The target is PatD, the heterocyst frequency control protein of Planktothrix, or possibly one domain of it.

Target sequence: MLSKSTSQAIDQFQNTLKQLHTTLILVPFDSTDLKQTFQQAKVTFQTQIMGINESDFDPPVESKIQSYLTETHKQMRLLEMDLKFLQASHQSATFRTRLTQIQNRLDLLLSYGEAILKDV

Starting binder sequence: MSELMEFIELMKKQFRESEGDPTEEEIRALYYSTLKDLGLYSESIKERVKEEIEEFLKKYAEEQ

Structure prediction before any mutation:
């Protein structure tokens, strides 16, 4: 069973990811808005998610939280790299390929939060 | 494979897959700024990080 504060933190983070996802769908997107929206997601992750202590929960929940934290941390770092490379793209084909990769990564990140909020 | 080396290899892959062949200076700038933004760069690994990109650029130039 997730605590109310943990569920609220994950929900807030999910909202930042949804905002970023929306920004990437609404073409043309502003690179400054993209950077700001990603920065909000990054700050929310660092201040509210990375501080979650899985040992505060019983073993079945503890294991799910540990997996969530580990996989989400990995994907957030990959997302940061992807966004830097997207903004450095010179060619439209390269840009579109990198944009698709970012969209797939965001779908994955969103699925992690949806799973832990639903199953716990 | 260390997290540093994972990201370095992913960047090399992306550089090779770019259609617009970035300049060597553009590659270096993106490489270092990305590692710094990810928190994977420090003075203690400066020589290893430099070795990786300079070896890559030597081979990259040969492939062009």
């Amino acid at each position: 069973m997730l605590s109310k504060s943990t569920s609220q933190a994950i929900d807030q983070f999910q909202n930042t990811l949804k905002q970023l996802h929306t920004t990437l769908i609404l073409v043309p997107f502003d690179s400054t808005d993209l950077k700001q929206t990603f920065q909000q997601a990054k700050v929310t992750f660092q201040t509210q998610i990375m501080g979650i202590n899985e040992s505060d929960f019983d073993p079945p929940v503890e294991s799910k939280i540990q997996s969530y934290l580990t996989e989400t941390h990995k994907q957030m770092r990959l997302l940061e790299m992807d966004l830097k490379f997207l903004q450095a793209s010179h060619q439209s084909a390269t840009f579109r390929t990198r944009l698709t990769q970012i969209q797939n990564r965001l779908d994955l990140l969103l699925s992690y939060g949806e799973a832990i909020l639903k199953d716990v | 494979m260390s997290e540093l080396m994972e990201f370095i290899e992913l960047m090399k892959k992306q550089f090779r897959e770019s259609e617009g062949d970035p300049t060597e200076e553009e590659i270096r700038a993106l490489y270092y700024s990305t590692l710094k933004d990810l928190g994977l760069y420090s003075e203690s690994i400066k020589e290893r990080v430099k070795e990786e990109i300079e070896e890559f650029l030597k081979k990259y130039a040969e492939e062009q």

All structures and all changes in binding described here are computed, and none has been checked by measurement.

The first step, Ser18→Gly + Thr34→Ile + Asp37→Ala, is predicted to weaken binding greatly. In the starting binder, Ser18 on helix 1 hydrogen-bonds to the target's Arg98. On helix 2, Thr34 rests against the target's Met81, while Asp37 forms a salt bridge with its Lys84, close to the like charge of its Glu80. The edits remove polar partners for both basic side chains, but the variant has no reliable pose to show whether that is the cause. The starting binder remains the working design.

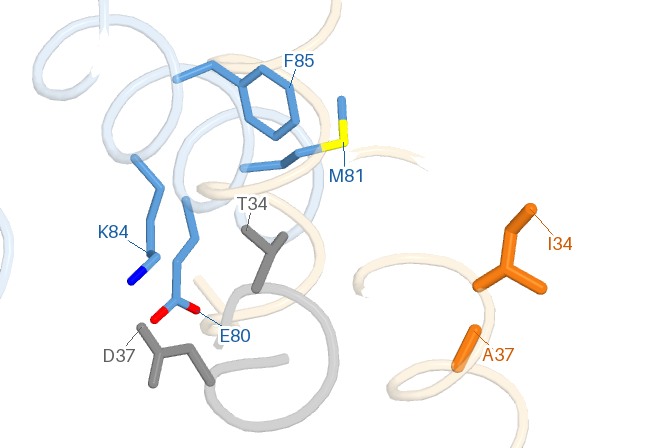
Thr34→Ile and Asp37→Ala overlaid on the earlier pose near the target's Glu80, Met81, Lys84 and Phe85, with old side chains gray, new ones orange and target residues blue. In every panel, a dashed line is a polar contact in that particular model; some don't hold up in repeat predictions, and the text doesn't count them.

Gln14→Ser + Glu26→Ser + Leu40→Ile gives a large predicted loss. Gln14 lies against the target's Phe85 and hydrogen-bonds to its Arg98, Glu26 hydrogen-bonds to its His90, and Leu40 only grazes its Arg77. The variant cannot be placed with confidence, though serine may simply be too short to reach either polar partner.

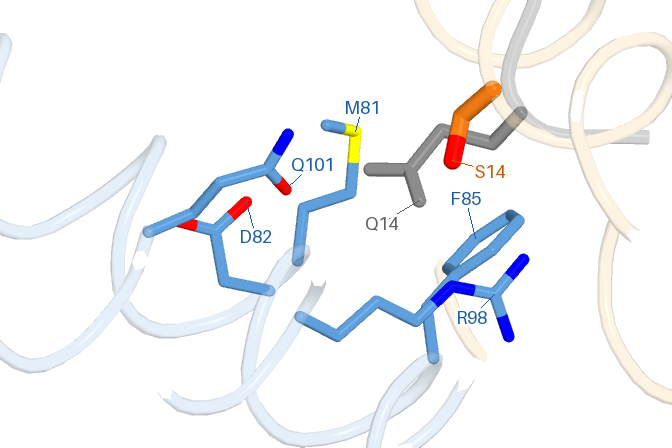
Gln14→Ser overlaid on the earlier pose near the target's Asp82, Phe85 and Arg98.

Glu3→Tyr + Glu19→Lys + Glu26→Arg is computed to be strongly unfavorable, and its pose is uncertain. Glu3 had paired with the target's Arg77, Glu19 in the loop had touched its Gln91 and Thr94, and Glu26 had held its His90. Making the binder so much more positive plausibly suits this arginine- and lysine-bearing surface poorly.

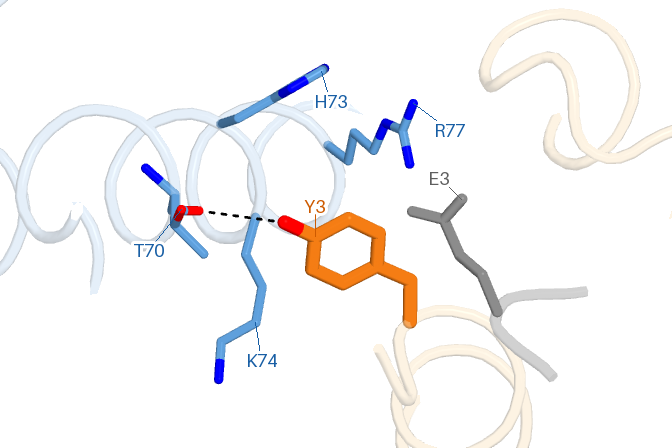
Glu3→Tyr beside the target's His73, Lys74 and Arg77.

Next, Gln14→Phe + Ser18→Tyr + Leu38→Glu is expected to reduce affinity sharply. Bulky rings replace the side chains that hydrogen-bond to the target's Arg98, and an acid replaces a leucine lying against its Arg77 and Glu80. Crowding and repulsion from Glu80 are both possible, but no dependable pose emerges to distinguish them.

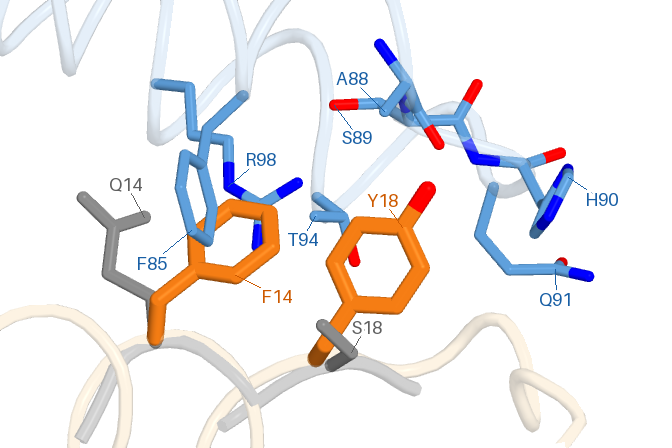
Gln14→Phe and Ser18→Tyr overlaid on the earlier pose near the target's Phe85, Thr94 and Arg98.

Leu10→Met + Phe15→Tyr + Thr34→Leu also brings a large predicted loss. The binder's Leu10 and Thr34 both touch the target's Met81, and its Phe15 touches the target's Phe85. The replacements look chemically reasonable for this nonpolar patch, and with no convincing pose, the contacts leave the result unexplained.

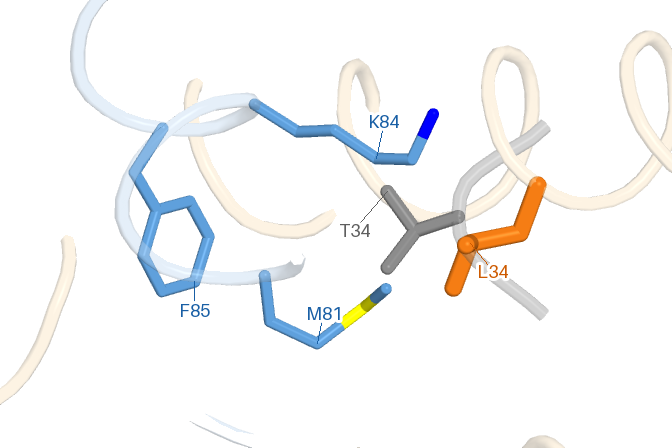
Thr34→Leu beside the target's Met81, Lys84 and Phe85.

Pro22→Leu + Thr34→Ile + Asp37→Ala is predicted to strengthen binding greatly. In the loop, Pro22 had no stable partner, whereas Leu22 meets the target's Ala88, and the neighboring Asp21 now engages the target's Ser89 and His90. Ile34 keeps the contact with the target's Met81 and extends to its Lys84 and Phe85, as suits a methyl group replacing a hydroxyl. Ala37 gives up the salt bridge but removes the charge beside the target's Glu80, touching that residue and making a backbone hydrogen bond to the target's Lys42. The binder's Met11 slips off the target's Phe85.

The same two helix 2 edits appeared in the first step, so their value evidently depends on what accompanies them. All three edits enter the working design.

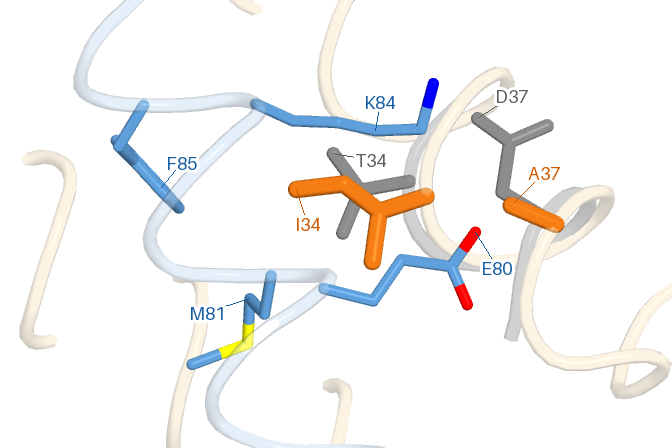
Thr34→Ile and Asp37→Ala beside the target's Glu80, Met81, Lys84 and Phe85.

On this background, Glu17→Met + Asp21→Tyr + Ser33→Glu is computed to be highly unfavorable. Glu17 had only brushed the target's Arg98, and Ser33 had hydrogen-bonded to its Lys84. Asp21 had nestled against the target's loop, hydrogen-bonding to the backbone of His90 and Gln91. Tyrosine seems unlikely to reproduce that fit, although there is no trustworthy pose to check.

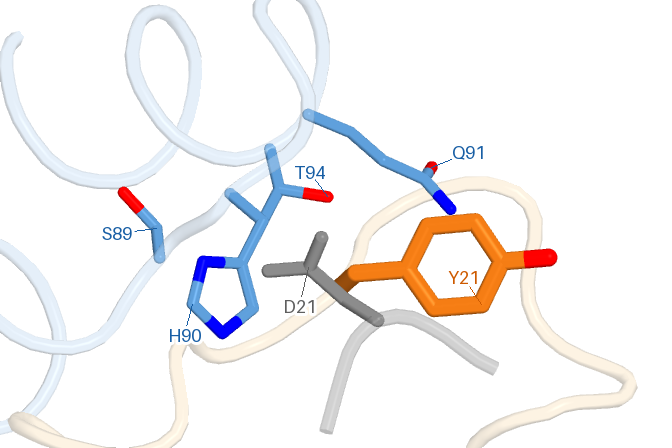
Asp21→Tyr overlaid on the earlier pose near the target's Ser89, His90, Gln91 and Thr94.

Glu3→Ala + Met11→Val + Ser18→His is expected to reduce affinity substantially, and leaves the binder's placement unresolved. Alanine cannot keep the salt bridge to the target's Arg77, valine shortens a side chain that only just reached its Met81 and Phe85, and histidine adds bulk beside its Arg98. Any of these could contribute.

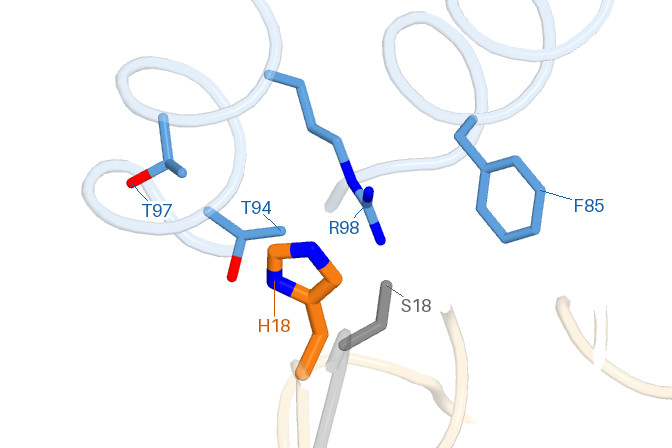
Ser18→His overlaid on the earlier pose near the target's Phe85, Thr94 and Arg98.

With Ser18→Lys + Asp21→Ser + Ala37→Trp, the predicted loss is again large. Lysine brings positive charge toward the target's Arg98, serine removes the carboxylate that met the target's loop backbone, and tryptophan puts a large ring where alanine touched the target's Glu80. These are only suspects, since the pose is unreliable.

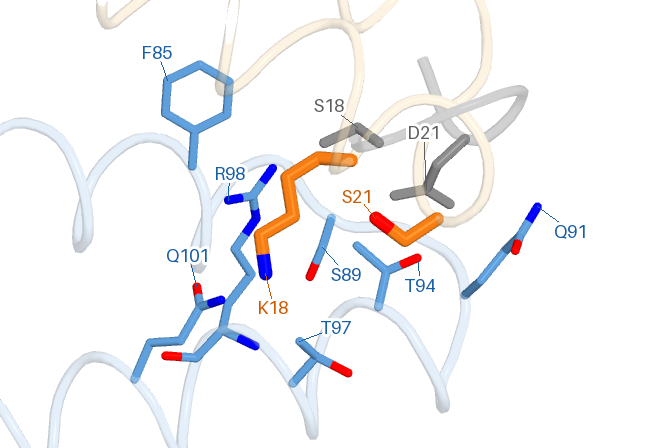
Asp21→Ser and Ser18→Lys overlaid on the earlier pose near the target's Ser89, Gln91, Thr94 and Arg98.

Phe15→Val + Ser18→Gly + Tyr31→Phe is expected to enhance affinity. Val15 still touches the target's Phe85, Gly18 gives up the hydrogen bond to its Arg98, and position 31 has no lasting target contact either way. Elsewhere, the binder's Met11 and Leu22 now pack against Phe85 and its Gln14 gains a hydrogen bond to the target's Asp82, while its Leu38 leaves the target's Glu80.

Smaller side chains may let the binder settle more closely around Phe85, though no edit is isolated. Ser18→Gly, part of the first step's predicted loss, is accommodated in this setting, and all three edits join the working design.

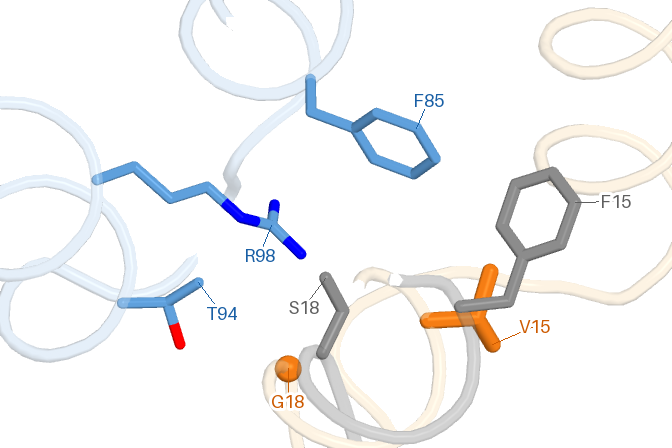
Ser18→Gly and Phe15→Val beside the target's Phe85, Thr94 and Arg98.

Gly18→Ser + Glu26→Ile + Leu30→Pro is predicted to weaken binding markedly. Ser18 recovers its hydrogen bond to the target's Arg98, but Ile26 trades the target's His90 for its Phe85 and Ala88. Pro30, which probably strains helix 2, touches the target's Met81 and Phe85 but drops leucine's contacts with its Lys84 and Ala88. The binder shifts: Phe7 and Leu10 leave Met81, helix 1 makes new contacts with the target's Lys74 and Leu78, and Glu3 loses its salt bridge.

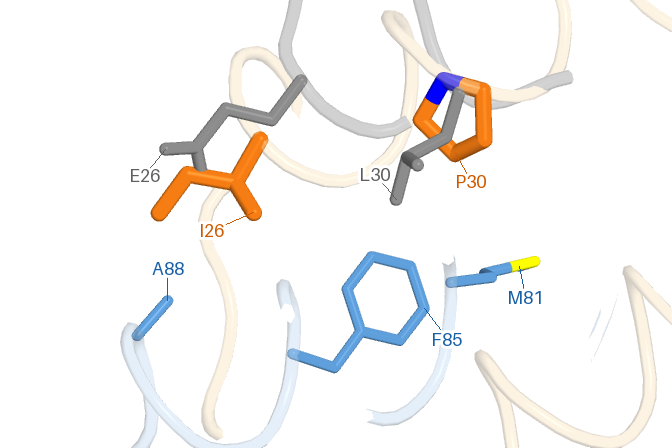
Leu30→Pro and Glu26→Ile near the target's Met81, Phe85 and Ala88, with the old binder overlaid on the new pose.

Glu6→Trp + Asp21→His + Glu26→His produces a large predicted loss. Trp6 packs against the target's Lys74 and Leu78, where glutamate hardly made contact. However, His21 keeps only a hydrogen bond to the target's Gln91, His26 no longer holds its His90, and the binder's Leu22 comes away from its Phe85 and Ala88. Extra packing on helix 1 apparently cannot make up for a looser grip on the target's loop.

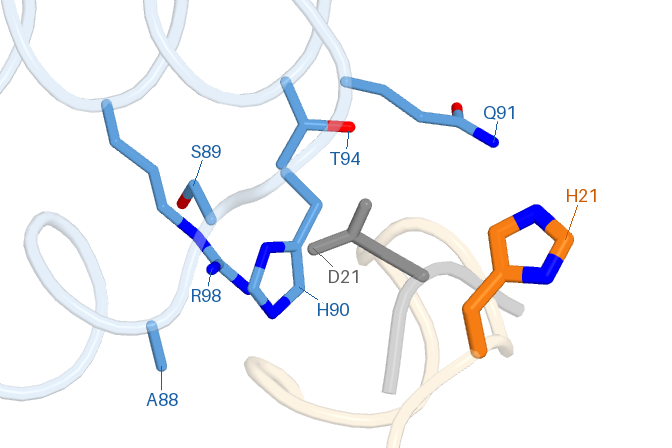
Asp21→His beside the target's Ser89, His90 and Gln91.

Glu6→Gln + Glu19→Ile + Glu26→Tyr is computed to be very unfavorable, with no well-defined pose. Glu6 and Glu19 only skim the target's Lys74 and Gln91, respectively, so suspicion falls on the removal of Glu26 from its His90, or on the overall loss of negative charge.

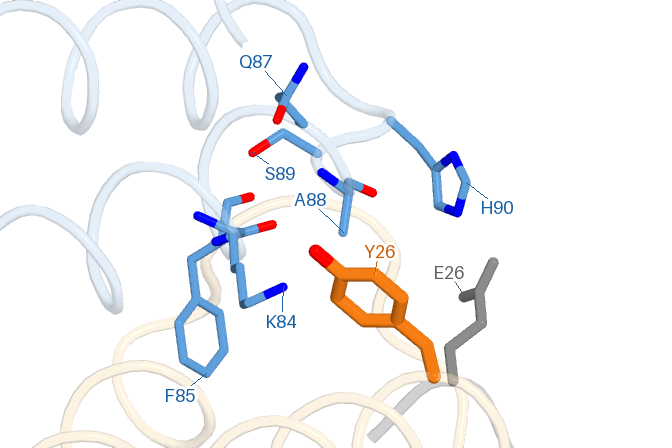
Glu26→Tyr overlaid on the earlier pose near the target's Ala88, Ser89 and His90.

For Glu3→Pro + Gly18→Val + Ile34→Leu, affinity is expected to be much reduced. Pro3 loses the salt bridge to the target's Arg77. Val18 packs on the target's Thr94, and Leu34 adds its Glu80 to the contacts isoleucine made. Meanwhile, the binder's Met11 leaves the target's Met81, Gln14 loses the target's Asp82, and Asp21 leaves the target's Ser89. The added contacts may come at the expense of the surrounding fit.

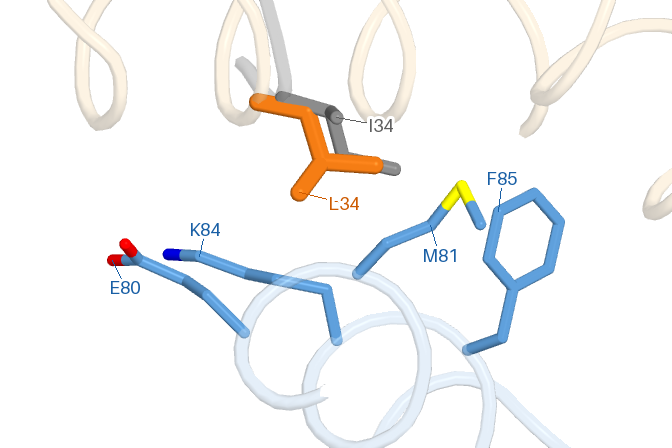
Ile34→Leu beside the target's Glu80, Met81, Lys84 and Phe85.

Leu10→Gln + Glu26→Met + Leu30→Ile is predicted to weaken binding considerably. Gln10 touches the target's Leu78 as well as its Met81, but brings a polar amide to that nonpolar surface. Met26 lies against the target's His90 without glutamate's hydrogen bond, and Ile30 no longer reaches its Ala88. A new hydrogen bond from the binder's Glu17 to the target's Gln101 seems too little compensation.

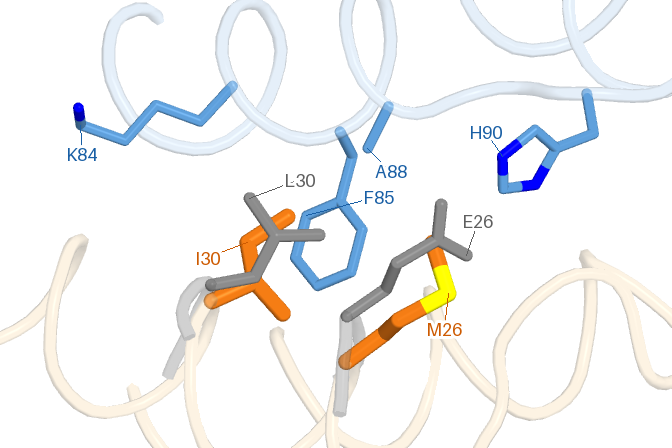
Leu30→Ile and Glu26→Met beside the target's Lys84, Phe85, Ala88 and His90.

A large predicted loss follows Glu17→Phe + Leu30→Arg + Leu40→Met. Positions 17 and 40 are marginal to the interface, but Leu30 sits against the target's Lys84, Phe85 and Ala88. Arginine would bring charge into that packing, next to a lysine, which is a likely explanation even though the variant's pose is undetermined.

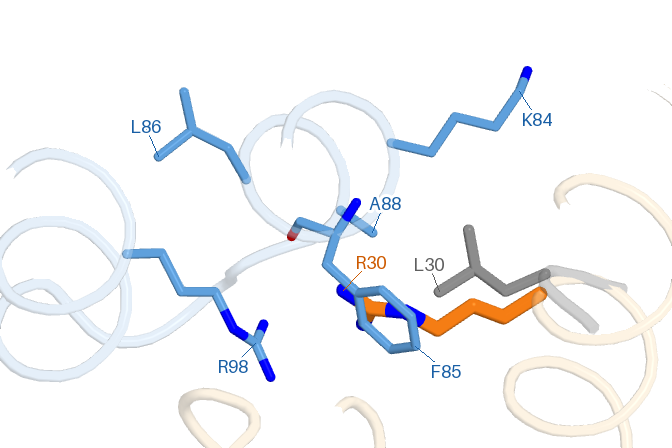
Leu30→Arg overlaid on the earlier pose near the target's Lys84, Phe85 and Ala88.

Val15→Ile + Asp21→Ser + Glu26→Thr is computed to be strongly unfavorable. Ile15 retains the contact with the target's Phe85, but neither Ser21 nor Thr26 holds on to the target. The binder moves, its Gln14 loses the hydrogen bonds to the target's Asp82 and Arg98, and its Leu22 leaves Phe85. Short hydroxyl side chains appear to be poor substitutes for the two carboxylates.

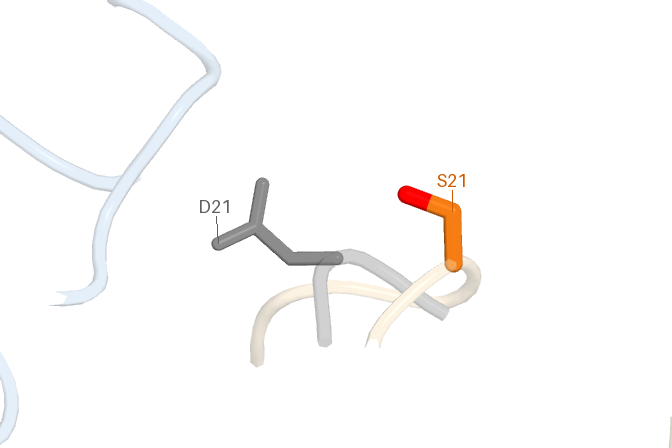
Asp21→Ser, with the old binder overlaid on the new pose and no target residue near enough to be drawn.

Asp21→Leu + Glu26→Phe + Leu30→Lys is expected to reduce affinity greatly, and yields no credible pose. The edits roughly invert the local chemistry, putting nonpolar groups where acids hydrogen-bonded to the target's His90 and Gln91, and a charge where leucine covered its Phe85 and Ala88.

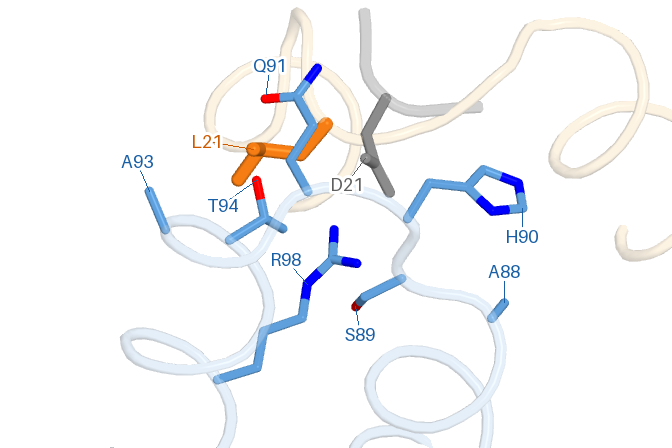
Asp21→Leu overlaid on the earlier pose near the target's Ser89, His90 and Gln91.

Phe7→Tyr + Leu10→Tyr + Glu26→Gln is predicted to weaken binding, though less severely. Tyr7 keeps phenylalanine's contacts with the target's Arg77, Leu78 and Met81. Tyr10 stays on Met81, reaches Leu78, and hydrogen-bonds to the target's Asp82 and Arg105. However, the binder's Gln14 loses its bonds to Asp82 and the target's Arg98, Leu22 leaves the target's Phe85, and Gln26 scarcely reaches its His90. Since glutamine is nearly the shape of glutamate, the charge at position 26 may matter, although the tyrosines could also be responsible.

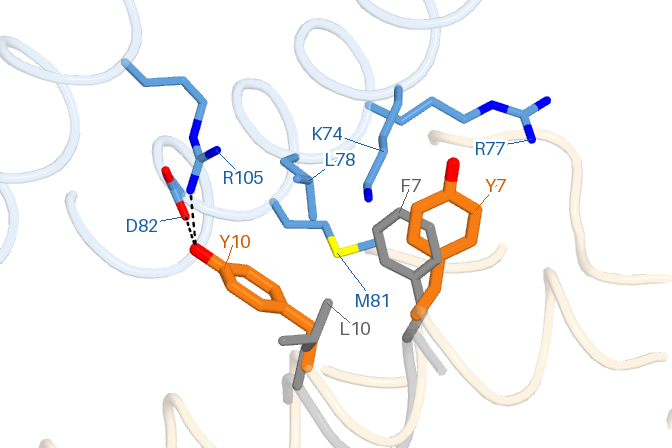
Phe7→Tyr and Leu10→Tyr beside the target's Arg77, Leu78, Met81, Asp82 and Arg105.

The best design overall is the working design carrying Phe15→Val + Ser18→Gly + Pro22→Leu + Tyr31→Phe + Thr34→Ile + Asp37→Ala. It is a large predicted gain over the start, and its interface is modelled with confidence.

Final binder sequence: MSELMEFIELMKKQVREGEGDLTEEEIRALFYSILKALGLYSESIKERVKEEIEEFLKKYAEEQ

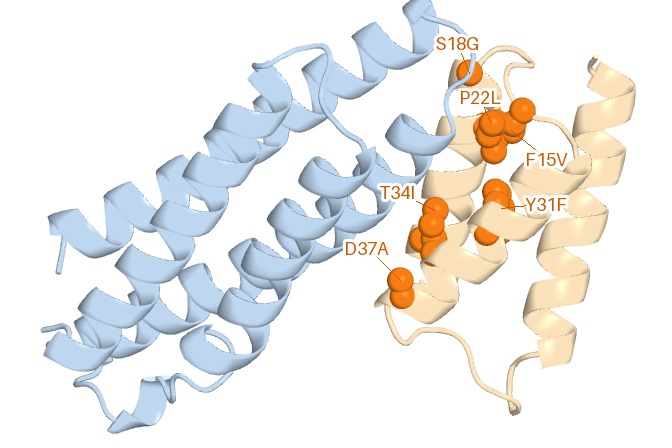
The whole final complex, with the target pale blue, the binder pale orange and side chains that differ from the start as orange spheres.

The predictions favor a binder that covers the target's helical surface around Met81 and Phe85 with well-fitted nonpolar side chains. The binder's Phe7, Leu10, Met11 and Ile34 meet Met81, while Met11, Val15, Leu22, Leu30 and Ile34 surround Phe85, with Leu22 and Leu30 extending to the target's Ala88. Small residues at binder positions 18 and 37 suit this arrangement.

Around that patch, the predictions favor specific polar partners: Glu3 for the target's Arg77, Gln14 for its Asp82 and Arg98, Ser33 for its Lys84, Asp21 for the backbone of its His90 and Gln91, and Glu26 for His90 itself. Every variant replacing Glu3, Asp21 or Glu26 is a predicted loss, although other edits always came with the replacement. The changes to avoid, on these predictions, are removing those acids, adding bulk at position 18, putting charge or proline at position 30, and gaining new contacts at the cost of the hold on the target's Phe85 and the loop beyond it.